# Reading a minibinder interface, swap by swap

The starting design is a 75-residue minibinder that lays two helices against strands and loops of its target, a C-type lectin domain-containing protein from Astyanax mexicanus.

Target sequence: NMLYKNGWTYFHSGMYYYSTEKKTWSEARQNCKEKGADLVIINSEKEQRFIDEKFGQAWIGLTDHGSEGVWKWVDGSSMTNGYWRRGEPNGVGDEDCVESGYNNEKNWSWNDLSCTIERRWICERRLFT

Starting binder: SEEALEEFFENLEEVLEEAEEHIERIPREFRRRAREHGLGGMSFEEFMEELLEQVLEEVEFFLKSGLQNLIDAAQ

Co-folded model of the target and the binder:
């Protein structure tokens, strides 16, 4: 029902939702779960470029909450390549989460920051899994 | 708006092609499940119905979202 009104965007077997509200990373993740999705997992340069083109600043499904400095996606897999802005991650403090789209331009756009900061977010639901 | 419509139909083609591929795999998935886990009395017809229903729900999700986006873009 909610899915019909919220403007999910299709890209190569995935459906993506960009929130209009800002929430903490955990609250954003819960919102995605309620929609039958999870925070976006970025698996390729092509996917990151699509996200940069269509969306702005947003939480993505990456955190080092389980082990400091060890970045894990929301599906439990380890990050392989990061699309970090220059100088990131600079991991300070306890729980760090990752946002995409912080600034744009010639560098990749990921930034790590406290999971308690409120941001818009991107949910992803894969089709035909 | 014309560009949005073209993009929608291109994406629909891709989604339908993926759906077809999943449907074509149903007999193989039935045999694999029977071999690895047993079927618990489920027939091939029941298995096929379950998987087809899942595929149909995902195509429906794509269609409703895409049509809503077209409606919103026409404003």
């Amino acid at each position: 029902n909610m899915l019909y009104k919220n403007g999910w965007t299709y890209f190569h077997s995935g459906m993506y939702y960009y929130s209009t509200e800002k929430k903490t990373w955990s609250e954003a993740r819960q919102n995605c779960k309620e929609k039958g999705a999870d925070l976006v997992i970025i698996n390729s340069e092509k996917e990151q470029r699509f996200i940069d083109e269509k969306f702005g600043q947003a939480w993505i499904g990456l955190t080092d909450h389980g082990s400091e400095g060890v970045w894990k996606w929301v599906d439990g897999s380890s990050m392989t390549n990061g699309y970090w802005r220059r100088g990131e991650p600079n991991g300070v403090g306890d729980e760090d989460c990752v946002e995409s789209g912080y600034n744009n331009e010639k560098n990749w756009s990921w930034n790590d920051l406290s999971c308690t900061i409120e941001r818009r977010w991107i949910c992803e639901r894969r089709l035909f899994t | 708006s014309e560009e949005a419509l073209e993009e929608f139909f291109e994406n629909l083609e891709e989604v339908l092609e993926e759906a077809e591929e999943h449907i074509e795999r149903i007999p193989r998935e039935f045999r694999r499940r029977a071999r690895e886990h047993g079927l618990g009395g489920m027939s091939f017809e029941e298995f096929m119905e379950e998987l087809l229903e899942q595929v149909l729900e995902e195509v429906e999700f794509f269609l409703k979202s895409g049509l809503q986006n077209l409606i919103d873009a026409a404003q």

Every structure here is a computer model, and every effect on binding is predicted from those models, not measured.

Binder residues V15, E18, A19, H22, V55, E58 and V59 gather around the target's F128. Binder F61 and F62 cover a patch formed by target W8, Y10, M15 and R125. Each round alters the template, meaning the best design so far. Swaps are always in the binder, and target residues are labelled as such.

## Round 1: E14→Y + E58→Q + S65→L

Problem: On helix 1, E14 rests against target Y10 and hydrogen-bonds to target H12. On helix 2, E58 touches target L127 and F128, bonding to the latter's backbone, while S65 grazes target W8 and M15. Is this variant predicted to retain less affinity than the template?

Solution: Yes, it is predicted to retain less. No reliable pose emerges, so contacts cannot explain the loss.

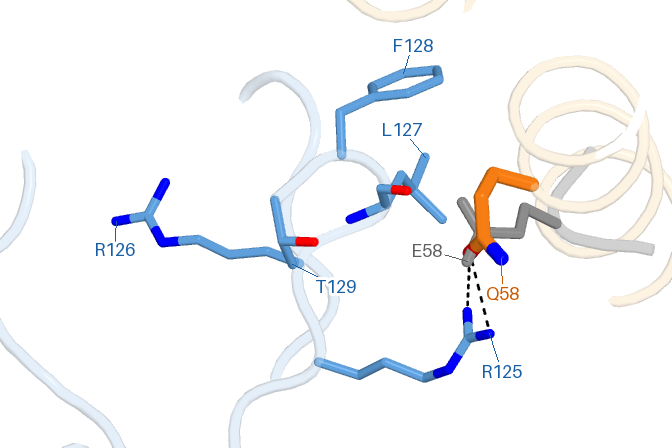
E58→Q near target R125, L127 and F128, with the old side chain gray, the new one orange and target residues blue. In every panel, a dashed line is a polar contact in that particular model; some don't hold up in repeat predictions, and the text doesn't count them.

## Round 2: E14→Q + V55→W + N69→M

Problem: E14 meets target Y10 and H12. On helix 2, V55 touches target F128, and N69 hydrogen-bonds to the backbone of target W8. Predict the direction in which affinity shifts.

Solution: Downward; predicted affinity drops sharply, and the binder's placement is uncertain. Tryptophan may crowd target F128, and methionine's side chain cannot replace asparagine's hydrogen bond.

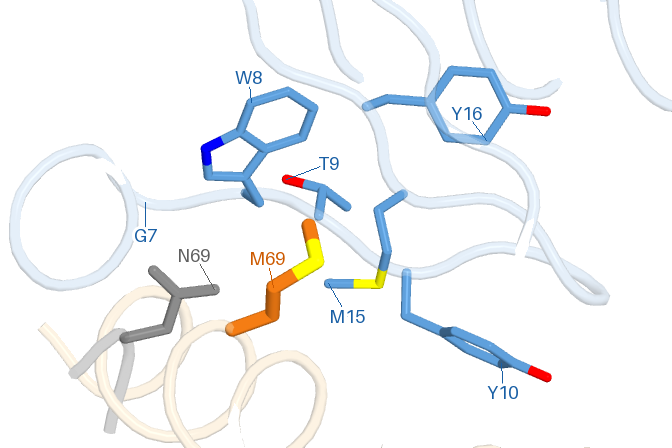
N69→M, overlaid on the template's pose, near target G7, W8 and T9.

## Round 3: E14→D + F61→I

Problem: E14 contacts target Y10 and H12, while F61 on helix 2 lies against target W8, M15 and R125. Is this variant predicted to be the better binder?

Solution: No, predicted far worse, with no dependable pose. Isoleucine may cover the patch less well than a flat ring, though shortening E14 could also matter.

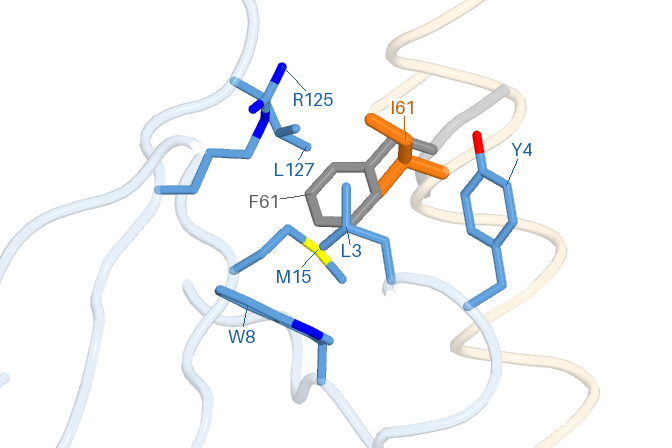
F61→I beside target W8, M15 and R125.

## Round 4: E14→W + F62→A

Problem: E14 and helix 2's F62 both lean on target Y10, and F62 also reaches target M15. Are these swaps predicted to strengthen or weaken binding?

Solution: Predicted to weaken it greatly. The pose is unresolved, but alanine plausibly leaves a hydrophobic gap that tryptophan on the other helix cannot fill.

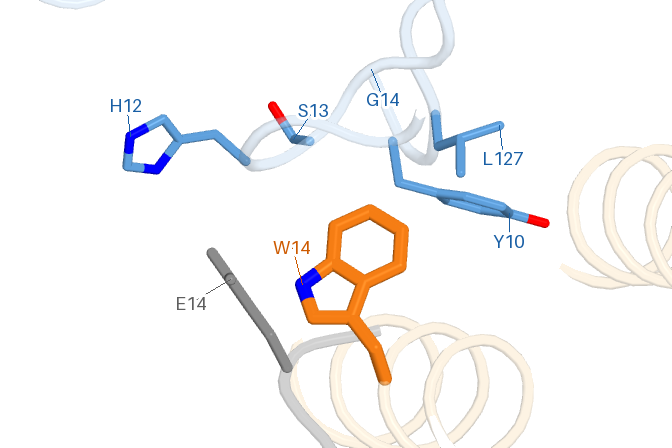
E14→W near target Y10, H12 and S13.

## Round 5: E14→M + A19→L + E58→F

Problem: E14 hydrogen-bonds to target H12 and E58 to the backbone of target F128, a residue that helix 1's A19 also touches. Verdict on these three hydrophobic replacements?

Solution: Predicted to be strongly detrimental, with no convincing placement. Neither methionine nor phenylalanine can reproduce those bonds, and leucine may be too large for alanine's space.

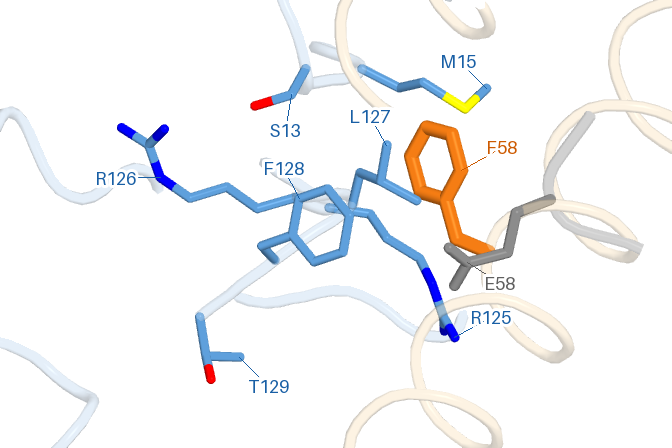
E58→F beside target R125, L127 and F128.

## Round 6: N11→L + E14→A

Problem: N11 and E14, a turn apart on helix 1, both touch target Y10. Is this variant expected to retain less affinity than the template?

Solution: Yes, it is expected to retain far less. No trustworthy pose shows why, although this edge of the interface may prefer polar side chains.

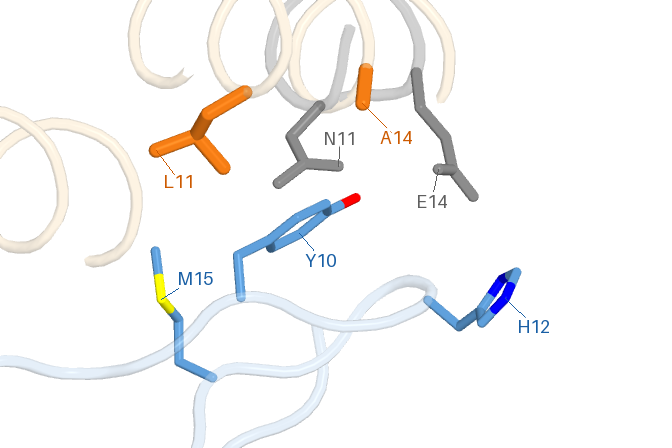
N11→L + E14→A near target Y10, H12 and M15.

## Round 7: E14→Q + E53→I

Problem: E14 engages target Y10 and H12, whereas E53 on helix 2 has no lasting target contact. Predict which way affinity moves.

Solution: Neither direction; predicted affinity is about unchanged, and the template stays. Q14 keeps both contacts, suggesting that the charge is dispensable, and I53 remains off the target. E18 and S65 gain hydrogen bonds to the backbones of target S13 and W8, respectively, without evident benefit.

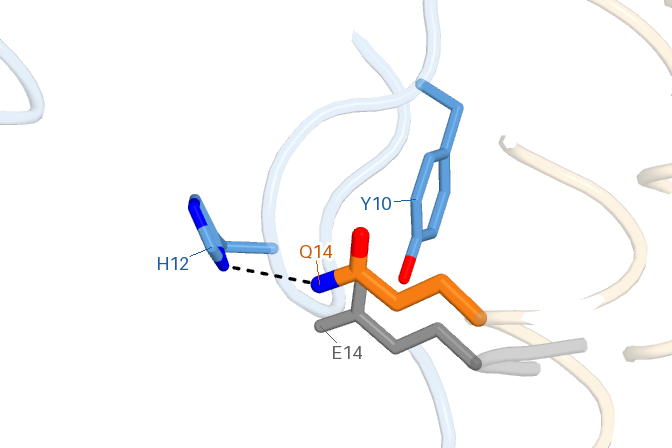
E14→Q beside target Y10 and H12.

## Round 8: E14→Q + E58→D + G66→K

Problem: E14 touches target Y10 and H12, E58 touches target L127 and F128, and G66 on helix 2 has no consistent partner. Is this variant predicted to bind better?

Solution: No, predicted much worse, and its pose is unsettled. Q14 is tolerated in round 7, so suspicion falls on the other swaps or the combination. Lysine may not fit where glycine sits.

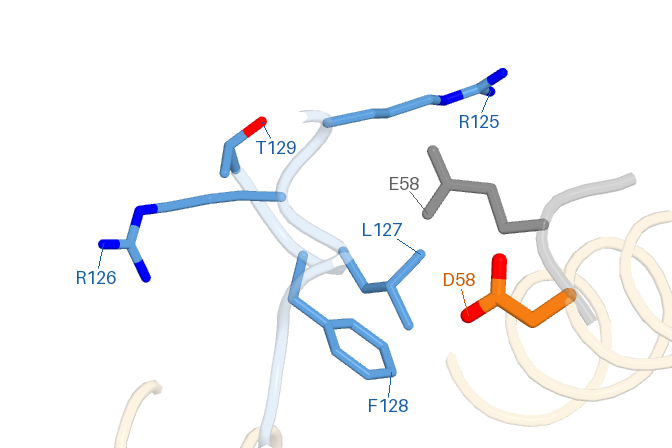
E58→D near target R125, L127 and F128.

## Round 9: E18→K + F61→H + F62→Y

Problem: E18 on helix 1 hydrogen-bonds to target S13 and touches target F128. The two phenylalanines cover target W8, Y10, M15 and R125. Should predicted binding strengthen or weaken?

Solution: Predicted to weaken severely, leaving no credible pose. More polar rings may suit this largely hydrophobic patch poorly, and lysine could disrupt E18's hydrogen bonding.

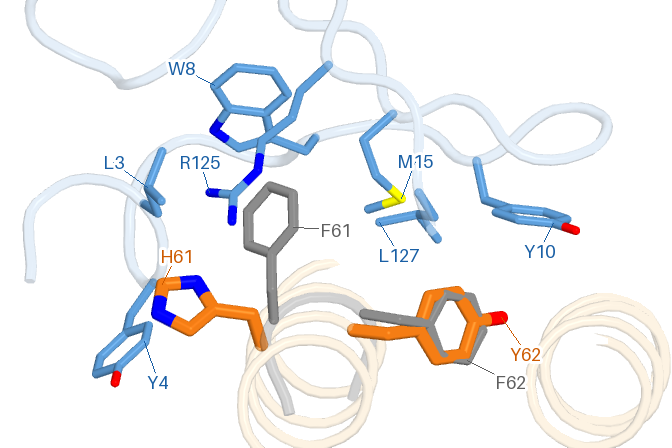
F61→H + F62→Y, overlaid on the template's pose, near target W8, Y10, M15 and R125.

## Round 10: A19→I + E58→N + K64→L

Problem: A19 and E58 both adjoin target F128, while K64 on helix 2 makes no regular target contact. Verdict on this combination?

Solution: Highly detrimental in the prediction. The binder cannot be placed reliably, so crowding by the branched isoleucine is only one possible cause.

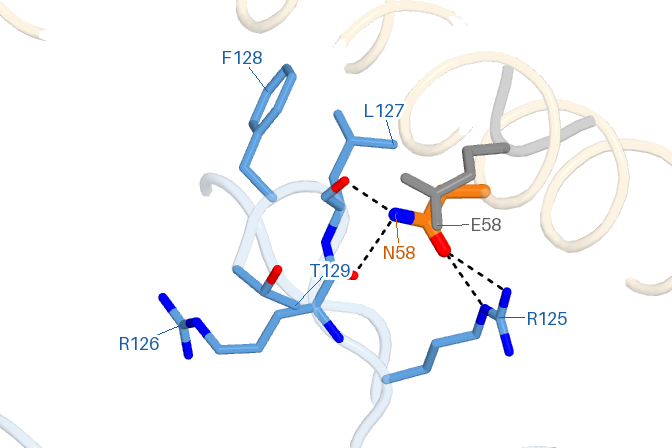
E58→N beside target R125, L127 and F128.

## Round 11: E7→Q + E58→D

Problem: E7 on helix 1 has no stable target partner. E58 lies against target L127 and F128, bonding to the latter's backbone. Is this variant predicted to retain less affinity?

Solution: No, it is predicted to hold more, and it becomes the template. D58 keeps those contacts and adds a salt bridge to target R125, while Q7 finds no steady partner. The shorter acid probably positions its charge better, though neither swap is tested alone. In hindsight, G66→K looks the likelier culprit in round 8.

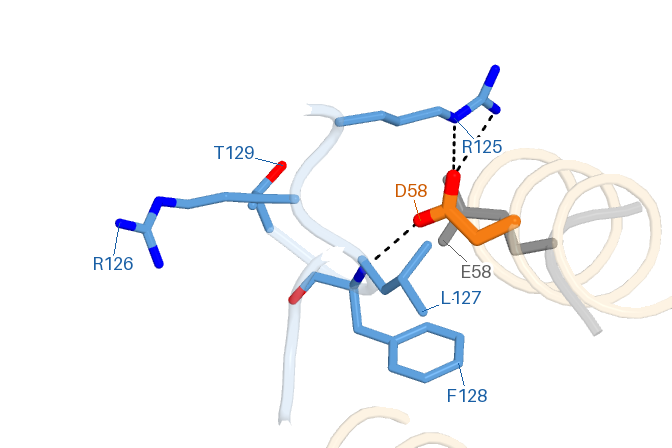
E58→D with target R125, R126, L127 and F128.

## Round 12: A4→V + N11→D + H22→F

Problem: All three sit on helix 1. A4 makes no sustained contact, N11 touches target Y10, and H22 rests on target F128, also bonding to its backbone in this template. Predict the shift in affinity.

Solution: Upward; predicted affinity rises, and all three swaps join the template. V4 reaches target M2 and Y4, and N69 also gains contact with target Y4. D11 stays on target Y10, while F22 meets target F128 without the hydrogen bond. Added hydrophobic packing may explain the gain, but no single swap can take the credit.

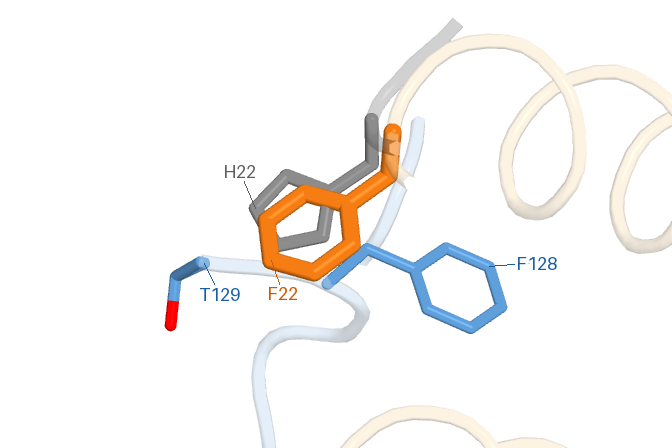
H22→F beside target F128 and T129.

## Round 13: E18→K + F61→I + F62→D

Problem: E18 now hydrogen-bonds to target Y10 and S13, while F61 and F62 cover the patch around target M15. Is this variant predicted to be the better binder?

Solution: No, predicted far worse, with no clear pose. Removing both rings and putting a charge against hydrophobic surface is probably costly, as may be reversing E18's charge.

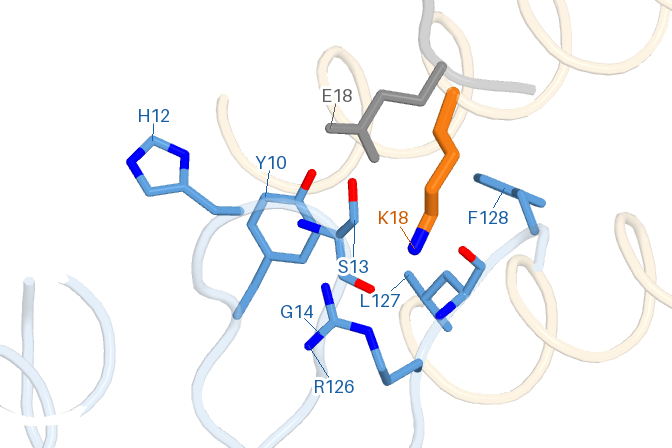
E18→K, overlaid on the template's pose, near target Y10, S13 and F128.

## Round 14: E29→D + D72→N

Problem: E29 on helix 1 has no persistent target contact, and D72 on helix 2 only brushes target K5. Are the swaps predicted to strengthen or weaken binding?

Solution: Neither; predicted binding stays about the same, and the template stands. Neither new residue holds a target contact, suggesting that both positions are peripheral.

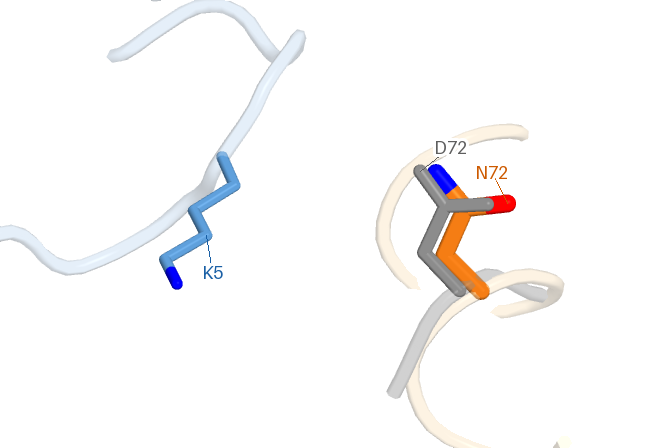
D72→N near target K5.

## Round 15: V4→A + D58→E

Problem: V4 touches target M2 and Y4, and D58 pairs with target R125. Verdict on restoring both starting residues?

Solution: Predicted to be very detrimental. A4 loses its contacts, N69 leaves target Y4, and E58 keeps target L127 and F128 but lacks the salt bridge. E14 regains its bond to target H12. The lost packing, the lost bridge or both probably matter.

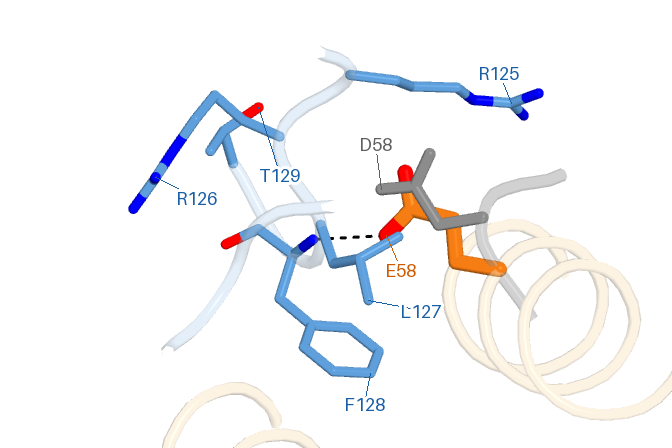
D58→E beside target R125, L127 and F128.

## Round 16: F61→M + F62→I

Problem: F61 lies on target W8, M15 and R125, and F62 on target Y10 and M15. Is this variant expected to retain less affinity?

Solution: Yes, far less is expected, and its placement is doubtful. Both replacements are hydrophobic, so ring size or shape seems to matter at one or both positions.

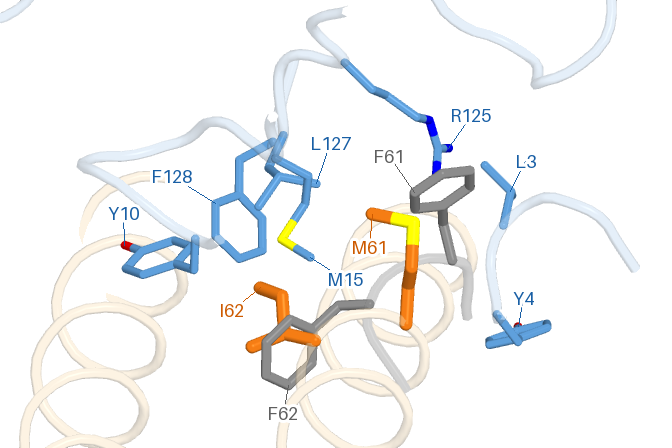
F61→M + F62→I near target Y10, M15 and R125.

## Round 17: F22→G + E57→R + F61→S

Problem: F22 meets target F128, E57 on helix 2 skims target R125, and F61 covers target W8, M15 and R125. Predict the direction of the affinity change.

Solution: Downward; predicted affinity falls steeply. G22 and R57 hold no target contacts, V4 loses target Y4, and F62 loses target M15. Hydrogen bonds appear from S61 to target R125, E14 to target H12 and S65 to target W8's backbone, but apparently cannot replace the lost packing.

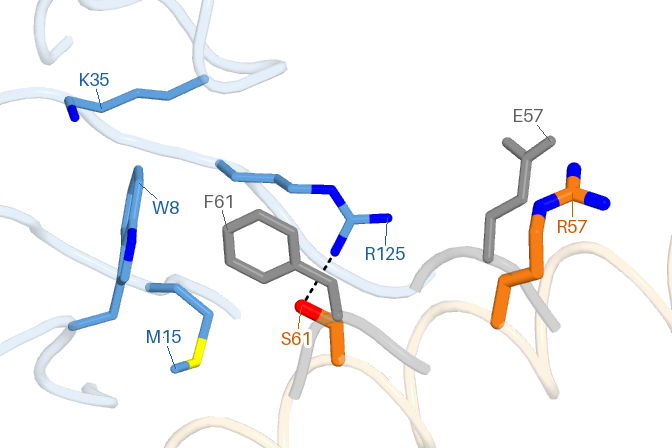
F61→S + E57→R near target W8, M15, K35 and R125.

## Round 18: E36→R + E49→R + S65→P

Problem: E36 on helix 1 and E49 on helix 2 lack steady target partners, while S65 now rests against target W8. Is this variant predicted to bind better?

Solution: No, predicted much worse, without a reliable pose. Proline may distort helix 2 at the interface, although the charge reversals could contribute.

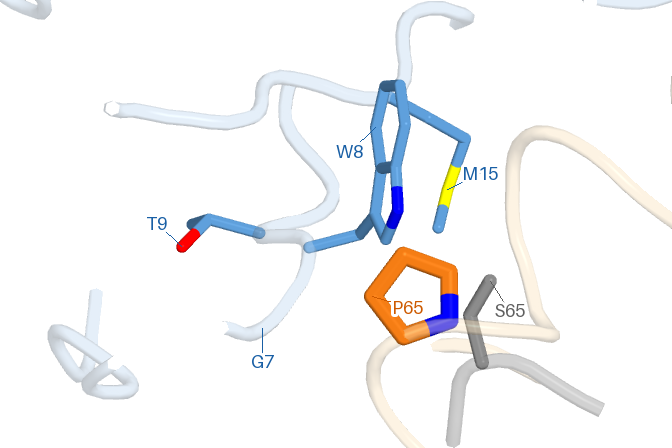
S65→P, overlaid on the template's pose, near target G7, W8 and M15.

## The resulting design

The best design overall is the round 12 template, carrying A4→V + E7→Q + N11→D + H22→F + E58→D. It is predicted to bind far better than the start, and its interface is modelled with confidence.

Final binder: SEEVLEQFFEDLEEVLEEAEEFIERIPREFRRRAREHGLGGMSFEEFMEELLEQVLEDVEFFLKSGLQNLIDAAQ

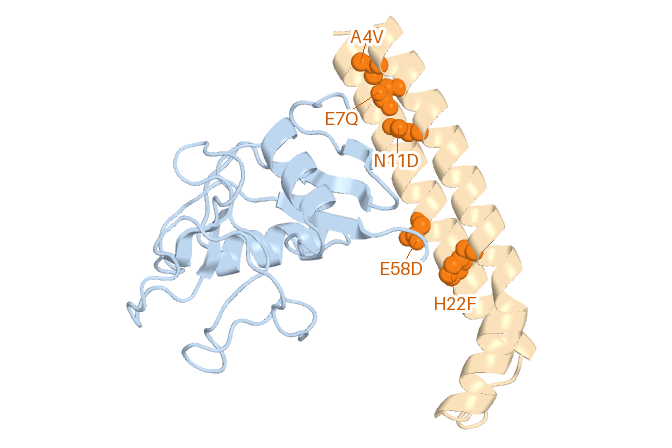
The whole final complex, with the target pale blue, the binder pale orange and side chains that differ from the start as orange spheres.

## What this target wants

The predictions favor a hydrophobic enclosure for target F128, built from binder V15, A19, F22, V55 and V59, and phenylalanines at 61 and 62 over target W8, Y10 and M15. They also favor a short acid at 58, which reaches both target R125 and the backbone of target F128.

At the edges, the favored design places a small hydrophobic V4 against target M2 and Y4, with Q7 also touching target M2 in the final model. Polar D11, E14 and E18 border target Y10, with glutamine apparently tolerated at 14. E18 hydrogen-bonds to target Y10 and S13, and N69 to the backbone of target W8.

Because the swaps come in groups, the cautions are inferences. The predictions argue against replacing F61 or F62, adding bulk at 19, 55 or 66, reversing the charge at 18, and putting proline at 65.